Client: My target is an ABM domain-containing protein from Sphingomonadales: MIILAGHLKTAPELVEDLAATLRGLVEPTLKEDGCLNYHFAIYDPAAGTVLVFERWRDEAALATHLAQPAVTAVLGGWAERIDVSGVRKFDASNERGFMD

The starting design is an antibody Fv: VH: EVQLVQSGAEVKKPGASVKVSCKASGYDIAYKGTHWVRQAPGQGLEWIGGINLAFGRTIYRRKFQGRVTMTADTSTSTVYMELSSLRSEDTAVYYCARSEFGSFAYWGQGTLVTVSS VL: DVQVTQSPSSLSASVGDRVTITCRSSQSVNPSSGKNSLSWYLHKPGKAPQLLIYEIAFRASGVPDRFSGSGSGTDFTLTISSLQPEDFATYYCMQFDGSIATFGQGTKVEIK

A model of the two together, with the target as the first chain:
């Protein structure tokens, strides 16, 4: 399982536009094969940060998602406006309830 | 502190190549686009191209396609621009710049490239 | 190929004057799509360009309040509300479509 977690950062003045653009991807992405979670939330508007949380069955499911025309258009249009260094990718196993 | 430091002035003959370096400090060049802009004598600013490693993108203005190559070495935090088949009209000051919010907020000091016979 | 045209090419003004520079892009700029942006730069001989305005209207860090940007669609304006001695320079707008950056030809501001 693949987990993406962390923050996207942009200018504070652009954070609402970034969040709205990402929200447009949520419903179609949740229907993709191998998408387990796909969530974005404005975290600190003064710092221009958007929380990212995604879970993918495997690397192939994530790669197929990143190749979607809608996704490549969003990333291409924002590539020079966002800092993605705060989003990290993890291999994860042994999923269980946090109380287990 | 964000800083871009470019290599020194160069004198070249027509038909040669030049490779200008742009050493970055205060940030990771893998996560910010680096762009190259020149100004020929008596002319305005002209964008040449840019490289963004995080998105796997290298894009050149059409008139430079086939003559320009942009590369980066993350281990030395340095971006390079190589311009080949030099002509007298390539005489210019060449700047590197870091992309910020769809614009160029940080600039190198400039590198004079003179092409003369 | 996006084309960006500035007006005027040059102007003479006195300290304290209101200065207006216009920029027209052949491609519509739509900041809400995240695909295009427009920015303004100041350039003095022997110095690197300096960012003044990003995303049409936002002042870059450290830029004085006398600089403002406005516009929409294809037509944009940089305004200097009260020209100062340090403002003599050439000004450039730049349109960026997410891939290709295009500078206007520049506007030289000279003291009268």
């Amino acid at each position: 399982m693949i987990i993406l977690a962390g923050h996207l950062k942009t200018a504070p003045e652009l954070v609402e536009d970034l969040a709205a653009t990402l929200r447009g991807l949520v419903e179609p992405t949740l229907k993709e094969d191998g998408c387990l979670n796909y969530h974005f939330a404005i975290y600190d508007p003064a710092a221009g940060t958007v929380l990212v949380f995604e879970r993918w069955r495997d690397e192939a499911a994530l790669a197929t998602h990143l190749a979607q025309p809608a996704v490549t258009a969003v990333l291409g249009g924002w590539a020079e406006r966002i800092d993605v260094s705060g989003v990290r990718k993890f291999d994860a196993s042994n999923e269980r309830g946090f109380m287990d | 502190e964000v800083q871009l430091v470019q290599s020194g002035a160069e004198v070249k003959k027509p038909g040669a190549s030049v490779k200008v370096s742009c050493k970055a400090s205060g940030y990771d060049i893998a996560y910010k686009g680096t762009h190259w802009v020149r100004q020929a004598p008596g002319q305005g600013l002209e964008w040449i191209g840019g490289i963004n490693l995080a998105f796997g993108r290298t894009i050149y203005r059409r008139k430079f396609q086939g003559r320009v190559t942009m590369t980066a070495d993350t281990s030395t935090s340095t971006v390079y621009m190589e311009l080949s088949s030099l002509r007298s009209e390539d005489t210019a000051v060449y700047y590197c710049a870091r992309s910020e919010f769809g614009s160029f907020a940080y600039w190198g000091q400039g590198t004079l490239v003179t092409v003369s016979s | 190929d996006v084309q960006v045209t500035q007006s005027p090419s040059s102007l003479s003004a006195s300290v304290g004057d209101r200065v207006t520079i216009t920029c027209r892009s052949s491609q519509s700029v739509n900041p809400s799509s995240g695909k295009n942006s427009l920015s303004w730069y100041l350039h003095k001989p022997g110095k690197a360009p300096q960012l003044l305005i990003y995303e049409i209207a936002f002042r870059a860090s450290g830029v004085p309040d006398r600089f403002s940007g406005s516009g929409s669609g294809t037509d944009f304006t940089l305004t200097i509300s009260s020209l100062q001695p340090e403002d003599f320079a050439t000004y450039y707008c730049m349109q960026f479509d997410g891939s290709i950056a295009t500078f206007g030809q520049g506007t030289k501001v000279e003291i009268k």

How does it sit?

Consultant: With each chain numbered sequentially, it centres on target Glu80, which hydrogen-bonds with heavy-chain His35, Asn52, Ser99 and the CDR-H3 backbone. Heavy-chain Phe55 covers a neighbouring hydrophobic patch, while the light chain meets target Arg81 and the helix carrying Glu13 and Leu14. All structures and binding effects here are computed predictions, not measurements.

Client: What about threonine, arginine and leucine in place of heavy-chain Tyr31, Gly33 and Ser99, with glutamate in place of light-chain Lys35?

Consultant: Tyr31 rests on target Val84 and Ser85, Ser99 hydrogen-bonds to Glu80, Gly33 grazes Glu80, and Lys35 brushes Gly77 and Arg81. The variant scores far below the start, with no reliable pose. Crowding around Glu80 is one possible cause.

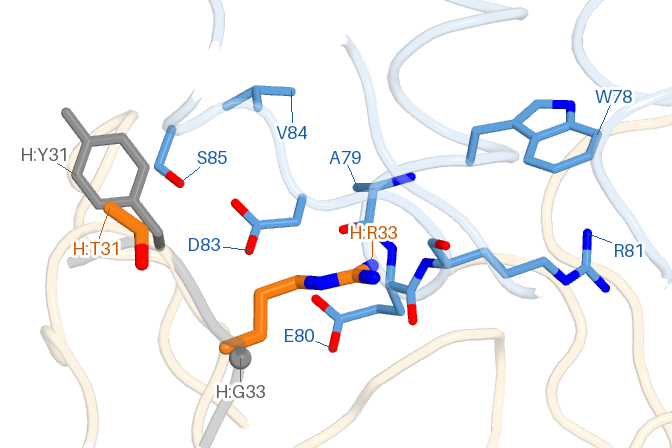
Threonine and arginine in place of heavy-chain Tyr31 and Gly33, overlaid on the earlier pose near target Glu80, Val84 and Ser85, with old side chains gray, new ones orange and target residues blue. Dashes in these pictures mark polar contacts in a single prediction; a bond that most other predictions lack is treated as absent in the text.

Client: And histidine in place of heavy-chain Phe55?

Consultant: Phe55, in CDR-H2, lies against target Leu75, Ala79, Ile82 and Val84. Predicted affinity is far lower, and no convincing pose emerges. A smaller, polar ring probably suits this greasy patch poorly.

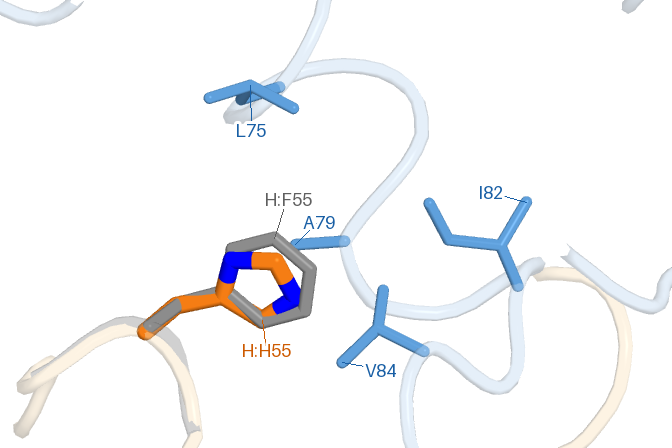
Histidine in place of heavy-chain Phe55, by target Leu75, Ala79, Ile82 and Val84.

Client: Tryptophan in place of heavy-chain Phe101, with alanine in place of light-chain Gly34?

Consultant: Phe101, in CDR-H3, touches target Thr10 and Ala11 and pairs backbones with Glu80; Gly34's backbone bonds to target Arg81. This variant outperforms the start in silico and becomes the incumbent, the base for further mutations. Those contacts persist, while Trp101 adds target Lys9 and Arg81, Ala34 meets target Trp78, and light-chain Ser33's backbone bonds to Arg81. Broader packing probably helps, though either mutation could be responsible.

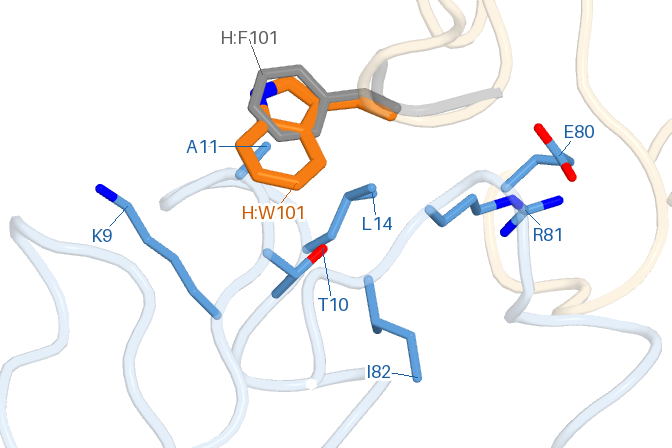
Tryptophan in place of heavy-chain Phe101, by target Lys9, Thr10, Ala11 and Arg81.

Client: Phenylalanine in place of heavy-chain Trp101, with arginine in place of light-chain Phe96?

Consultant: Trp101 spans target Lys9 to Ala11 and Arg81; Phe96 leans on target Glu80. The pair scores below the incumbent. Arg96 forms a salt bridge with Glu80, but Phe101 gives up Lys9, Arg81 and the backbone bond. The charge pair apparently cannot offset the losses.

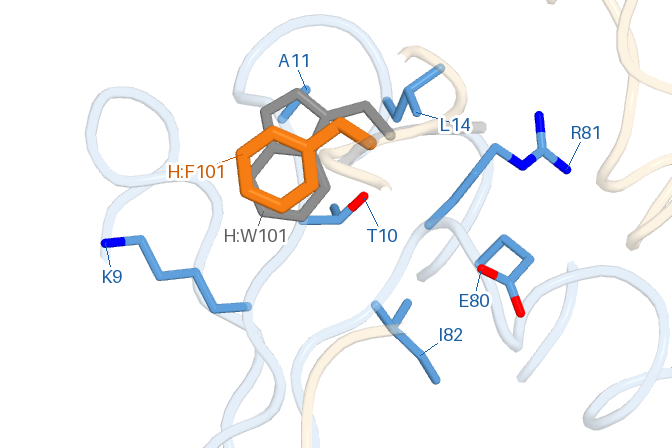
Phenylalanine in place of heavy-chain Trp101, by target Thr10, Ala11 and Glu80.

Client: How about lysine in place of heavy-chain Gly33 and aspartate in place of light-chain Ser37?

Consultant: The old residues only skim target Glu80 and Arg81, respectively. The variant underperforms heavily in silico. Lys33 gains a salt bridge to Glu80, but heavy-chain Asn52 loses its bond there, and Asp37 hardly reaches Arg81. The long lysine may disturb an already snug polar site.

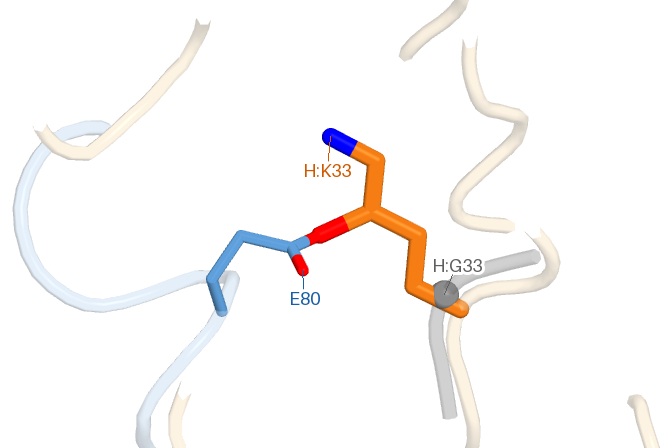
Lysine in place of heavy-chain Gly33, beside target Glu80.

Client: What does glutamine in place of heavy-chain Trp101 do?

Consultant: The tryptophan covers target Lys9 to Ala11 and Arg81. This variant scores far below the incumbent. Gln101 keeps the backbone bond to target Glu80 but packs only against Ala11, suggesting that the broad ring surface matters.

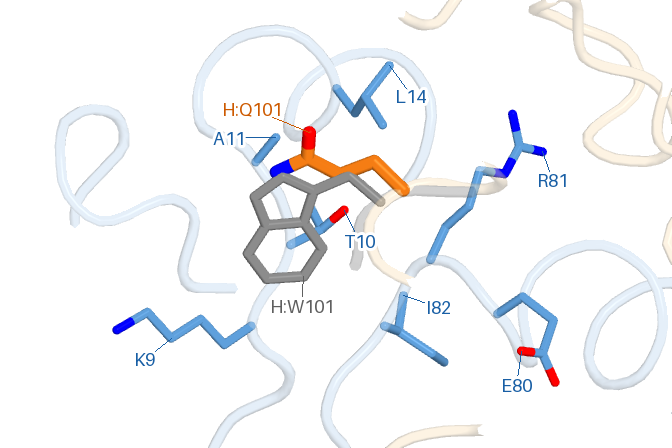
Glutamine in place of heavy-chain Trp101, by target Lys9, Thr10, Ala11 and Arg81.

Client: Histidine, glutamate and asparagine in place of heavy-chain Lys32, His35 and Ser99, plus glutamate in place of light-chain Ser37?

Consultant: Lys32 salt-bridges target Asp83, His35 and Ser99 bond to target Glu80, and Ser37 skims target Arg81. Predicted affinity is much lower, with no dependable pose, so the incumbent stands. Removing a charge pair and putting an acid beside Glu80 are both plausible causes.

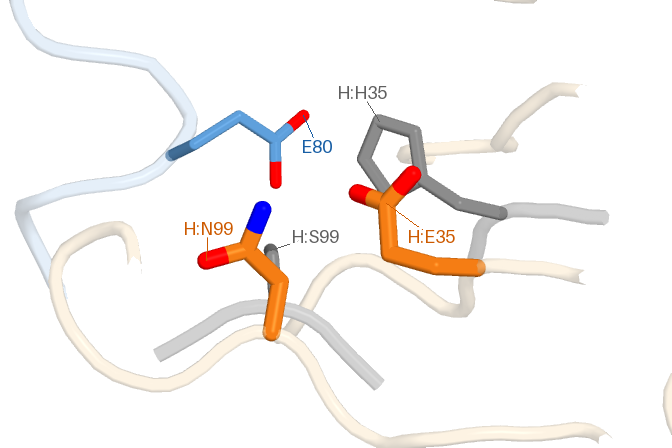
Asparagine and glutamate in place of heavy-chain Ser99 and His35, beside target Glu80.

Client: Tryptophan in place of light-chain Tyr54?

Consultant: This framework tyrosine hydrogen-bonds to target Glu13. Predicted affinity is higher, making this variant the incumbent. Trp54 trades that bond for packing against target Ala11, Glu13 and Leu14, and heavy-chain Ser99 gains a bond to Glu80's backbone. The start of the Glu13 helix seems to favor a wide ring over a polar link.

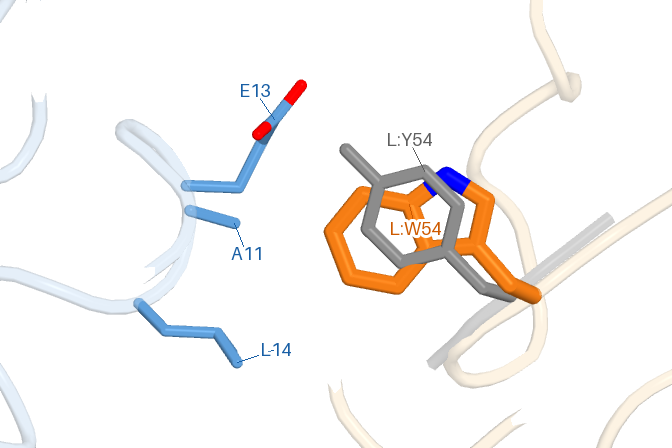
Tryptophan in place of light-chain Tyr54, by target Ala11, Glu13 and Leu14.

Client: Lysine and tyrosine in place of light-chain Ser33 and Gly98?

Consultant: Ser33 now has no stable contact; Gly98 brushes target Gly76, Gly77 and Glu80. The variant scores about level and is not kept. Tyr98 settles on both target glycines and light-chain Ser99 bonds to Glu80, while Lys33 stays free. Heavy-chain Ser99 and light-chain Ala34 lose backbone bonds, perhaps cancelling the gains.

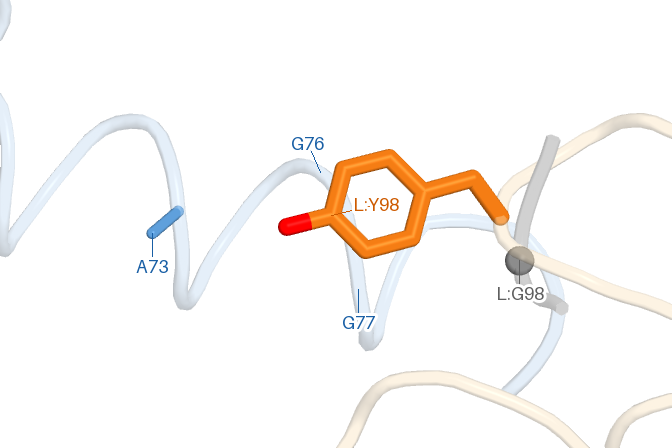
Tyrosine in place of light-chain Gly98, by target Gly76 and Gly77.

Client: Phenylalanine in place of heavy-chain Asn52, with lysine in place of light-chain Ser33?

Consultant: Asn52 bonds to target Glu80 and Ala79's backbone; Ser33 is unengaged. Predicted affinity is about unchanged, so the incumbent stays. Phe52 rests against the same target residues, and Lys33 finds no partner. Packing may compensate for the lost hydrogen bonds.

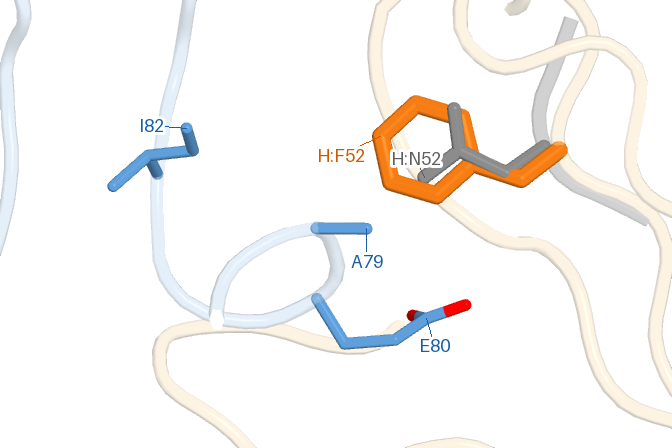
Phenylalanine in place of heavy-chain Asn52, by target Ala79 and Glu80.

Client: Glycine in place of light-chain Ser32?

Consultant: This CDR-L1 serine has no lasting target contact. The result is a near tie in silico, and the mutation is not adopted. Gly32 merely grazes target Asp17, probably too lightly to matter.

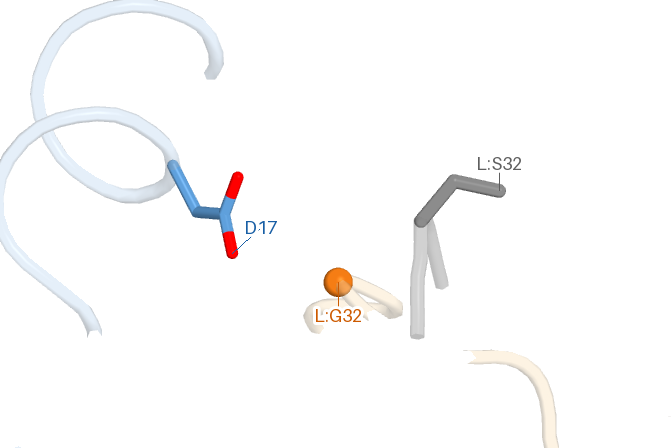
Glycine in place of light-chain Ser32, near target Asp17.

Client: Arginine in place of heavy-chain Lys32, with glycine, tyrosine and arginine in place of light-chain Ser32, Gly98 and Ser99?

Consultant: Lys32 pairs with target Asp83, Gly98 brushes target Gly76, Gly77 and Glu80, and neither serine holds a contact. The variant scores above the incumbent and replaces it. Arg32 adds packing to the Asp83 salt bridge, Tyr98 lies against Glu80 and Arg81, Gly32 grazes Asp17, and Arg99 stays free. Heavy-chain Arg57 bonds to Gly76's backbone and Trp101 reaches Asp83, although light-chain Glu55 loses its Arg81 salt bridge and Ala34 leaves target Trp78. Closer packing along the target loop may explain the gain, but no single mutation can be credited.

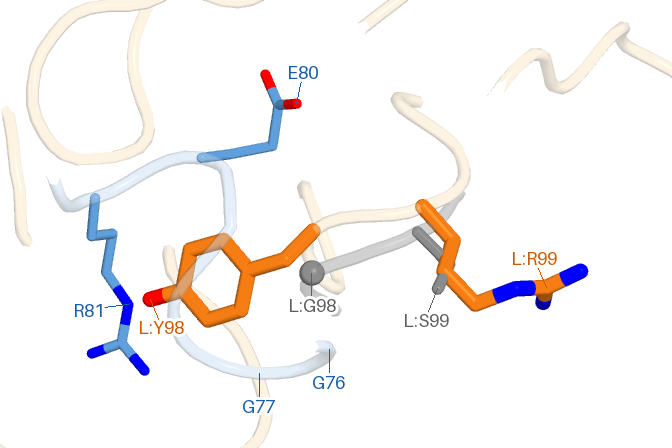
Tyrosine and arginine in place of light-chain Gly98 and Ser99, near target Glu80 and Arg81.

Client: Isoleucine in place of heavy-chain Phe55, with alanine in place of light-chain Trp54?

Consultant: Phe55 covers the hydrophobic patch around target Ile82; Trp54 covers target Ala11, Glu13 and Leu14. Predicted affinity is far lower, and the pose is uncertain. Losing both rings likely strips away too much packing.

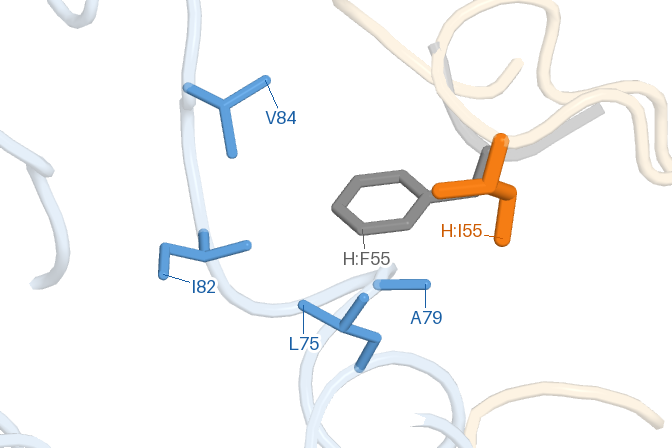
Isoleucine in place of heavy-chain Phe55, overlaid on the earlier pose by target Leu75, Ala79, Ile82 and Val84.

Client: Lysine in place of light-chain Gly32?

Consultant: Gly32 just reaches target Asp17. The variant roughly matches the incumbent in silico and is set aside. The lysine makes no persistent contact, consistent with a tolerant edge position.

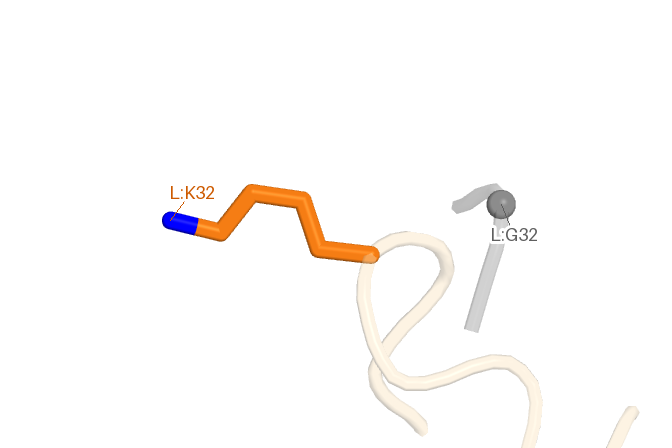
Lysine in place of light-chain Gly32, with the old binder overlaid on the new pose and no target residue close enough to draw.

Client: Aspartate in place of heavy-chain Gly102, with aspartate, proline and tryptophan in place of light-chain Glu55, Phe96 and Tyr98?

Consultant: Gly102 pairs backbones with target Glu80, Glu55 touches target Leu14, and both rings meet Glu80, with Tyr98 also on Arg81. This variant scores far below the incumbent. Asp102 salt-bridges Arg81, but Asp55 scarcely reaches Leu14, Pro96 disengages and Trp98 shifts to target Gly76. Losing the aromatic packing around Glu80 may outweigh the new bridge.

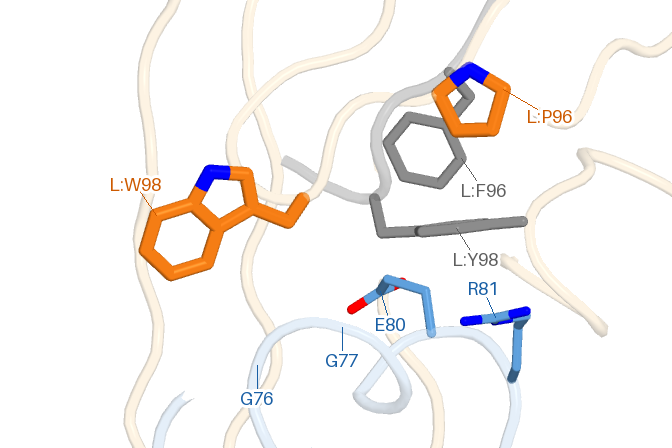
Tryptophan and proline in place of light-chain Tyr98 and Phe96, near target Gly76, Glu80 and Arg81.

Client: Tyrosine in place of both heavy-chain Trp101 and light-chain Trp54?

Consultant: Trp101 now spans target Lys9 to Ala11 and Arg81 to Asp83; Trp54 covers target Ala11, Glu13 and Leu14. In silico, the variant underperforms by a wide margin. Tyr101 loses Lys9 and Asp83, and Tyr54 only hydrogen-bonds to Glu13. The smaller rings apparently cover too little.

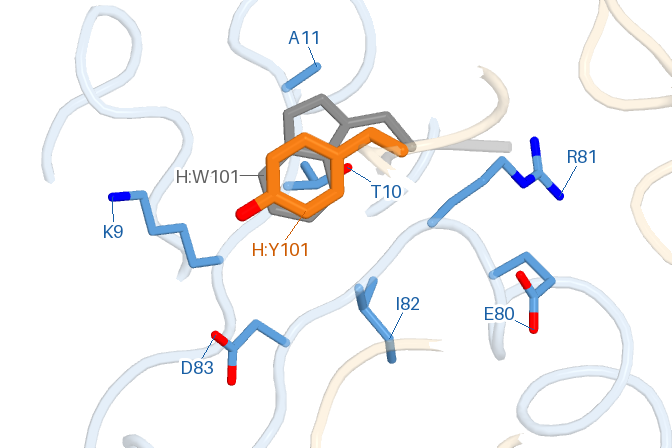
Tyrosine in place of heavy-chain Trp101, by target Lys9, Ala11, Arg81 and Asp83.

Client: Asparagine in place of heavy-chain Gly102, with lysine in place of light-chain Trp54?

Consultant: Gly102 bonds to target Glu80's backbone, and Trp54 lies over target Ala11, Glu13 and Leu14. Predicted affinity is much lower. Asn102 keeps its bond and touches target Arg81, while Lys54 exchanges packing for a Glu13 salt bridge. Charge seems a poor substitute for the ring, though replacing the glycine may also cost.

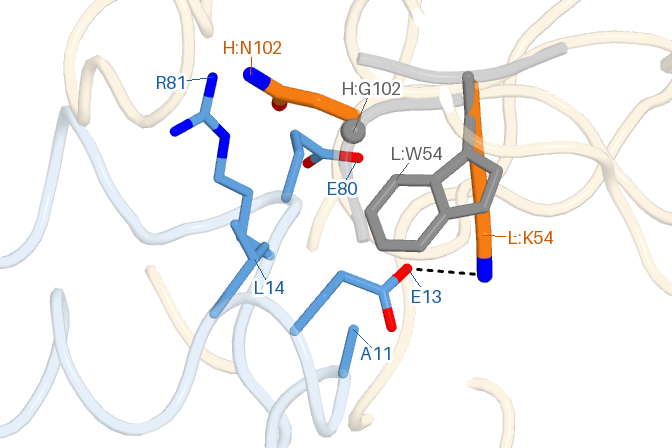
Lysine in place of light-chain Trp54 and asparagine in place of heavy-chain Gly102, near target Glu13 and Arg81.

Client: Tyrosine in place of heavy-chain Trp101, with serine, glutamine and glycine in place of light-chain Gly32, Phe96 and Tyr98?

Consultant: Trp101 bridges the target's Lys9 and Arg81 stretches, Gly32 grazes target Asp17, and Phe96 and Tyr98 meet target Glu80. The variant scores below the incumbent. Tyr101 loses Lys9, Ile82 and Asp83, Gly98 only brushes target Gly76 and Gly77, and Ser32 and Gln96 keep the old contacts. Light-chain Glu55 regains its Arg81 salt bridge, but reduced packing probably dominates.

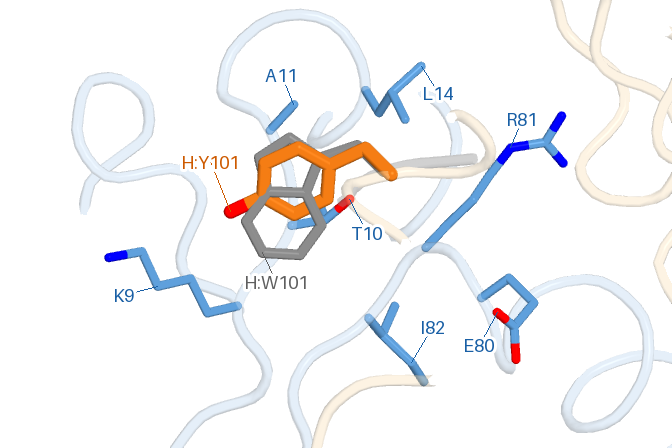
Tyrosine in place of heavy-chain Trp101, by target Thr10, Ala11, Glu80 and Arg81.

Client: Which design comes out best?

Consultant: The one carrying heavy-chain Arg32 and Trp101 with light-chain Gly32, Ala34, Trp54, Tyr98 and Arg99. Its interface is confidently modelled, and its predicted affinity is far higher than the start's. Its sequence is: VH: EVQLVQSGAEVKKPGASVKVSCKASGYDIAYRGTHWVRQAPGQGLEWIGGINLAFGRTIYRRKFQGRVTMTADTSTSTVYMELSSLRSEDTAVYYCARSEWGSFAYWGQGTLVTVSS VL: DVQVTQSPSSLSASVGDRVTITCRSSQSVNPGSAKNSLSWYLHKPGKAPQLLIWEIAFRASGVPDRFSGSGSGTDFTLTISSLQPEDFATYYCMQFDYRIATFGQGTKVEIK

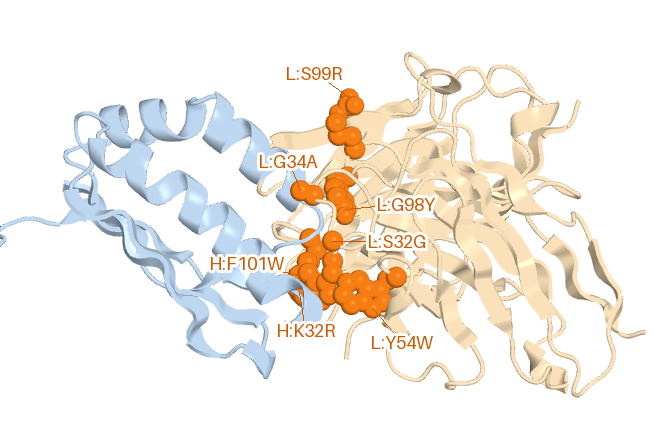
The final complex, with the target pale blue, the binder pale orange and side chains that differ from the start as orange spheres.

Client: So what does this target want?

Consultant: The predictions favor broad aromatic packing: tryptophan at heavy-chain 101 across target Lys9 to Ala11 and Arg81 to Asp83, tryptophan at light-chain 54 against the target's Glu13 helix, and phenylalanine at heavy-chain 55 on the hydrophobic patch. Around target Glu80, they favor heavy-chain His35 and Ser99 for hydrogen bonds, glycines at heavy-chain 33 and 102, and rings at light-chain 96 and 98, with a positive heavy-chain 32 facing target Asp83, although that evidence comes from combined mutations. Light-chain 32 and 33 look tolerant. The predictions argue against shrinking the main rings, crowding Glu80, or giving up packing for a new salt bridge.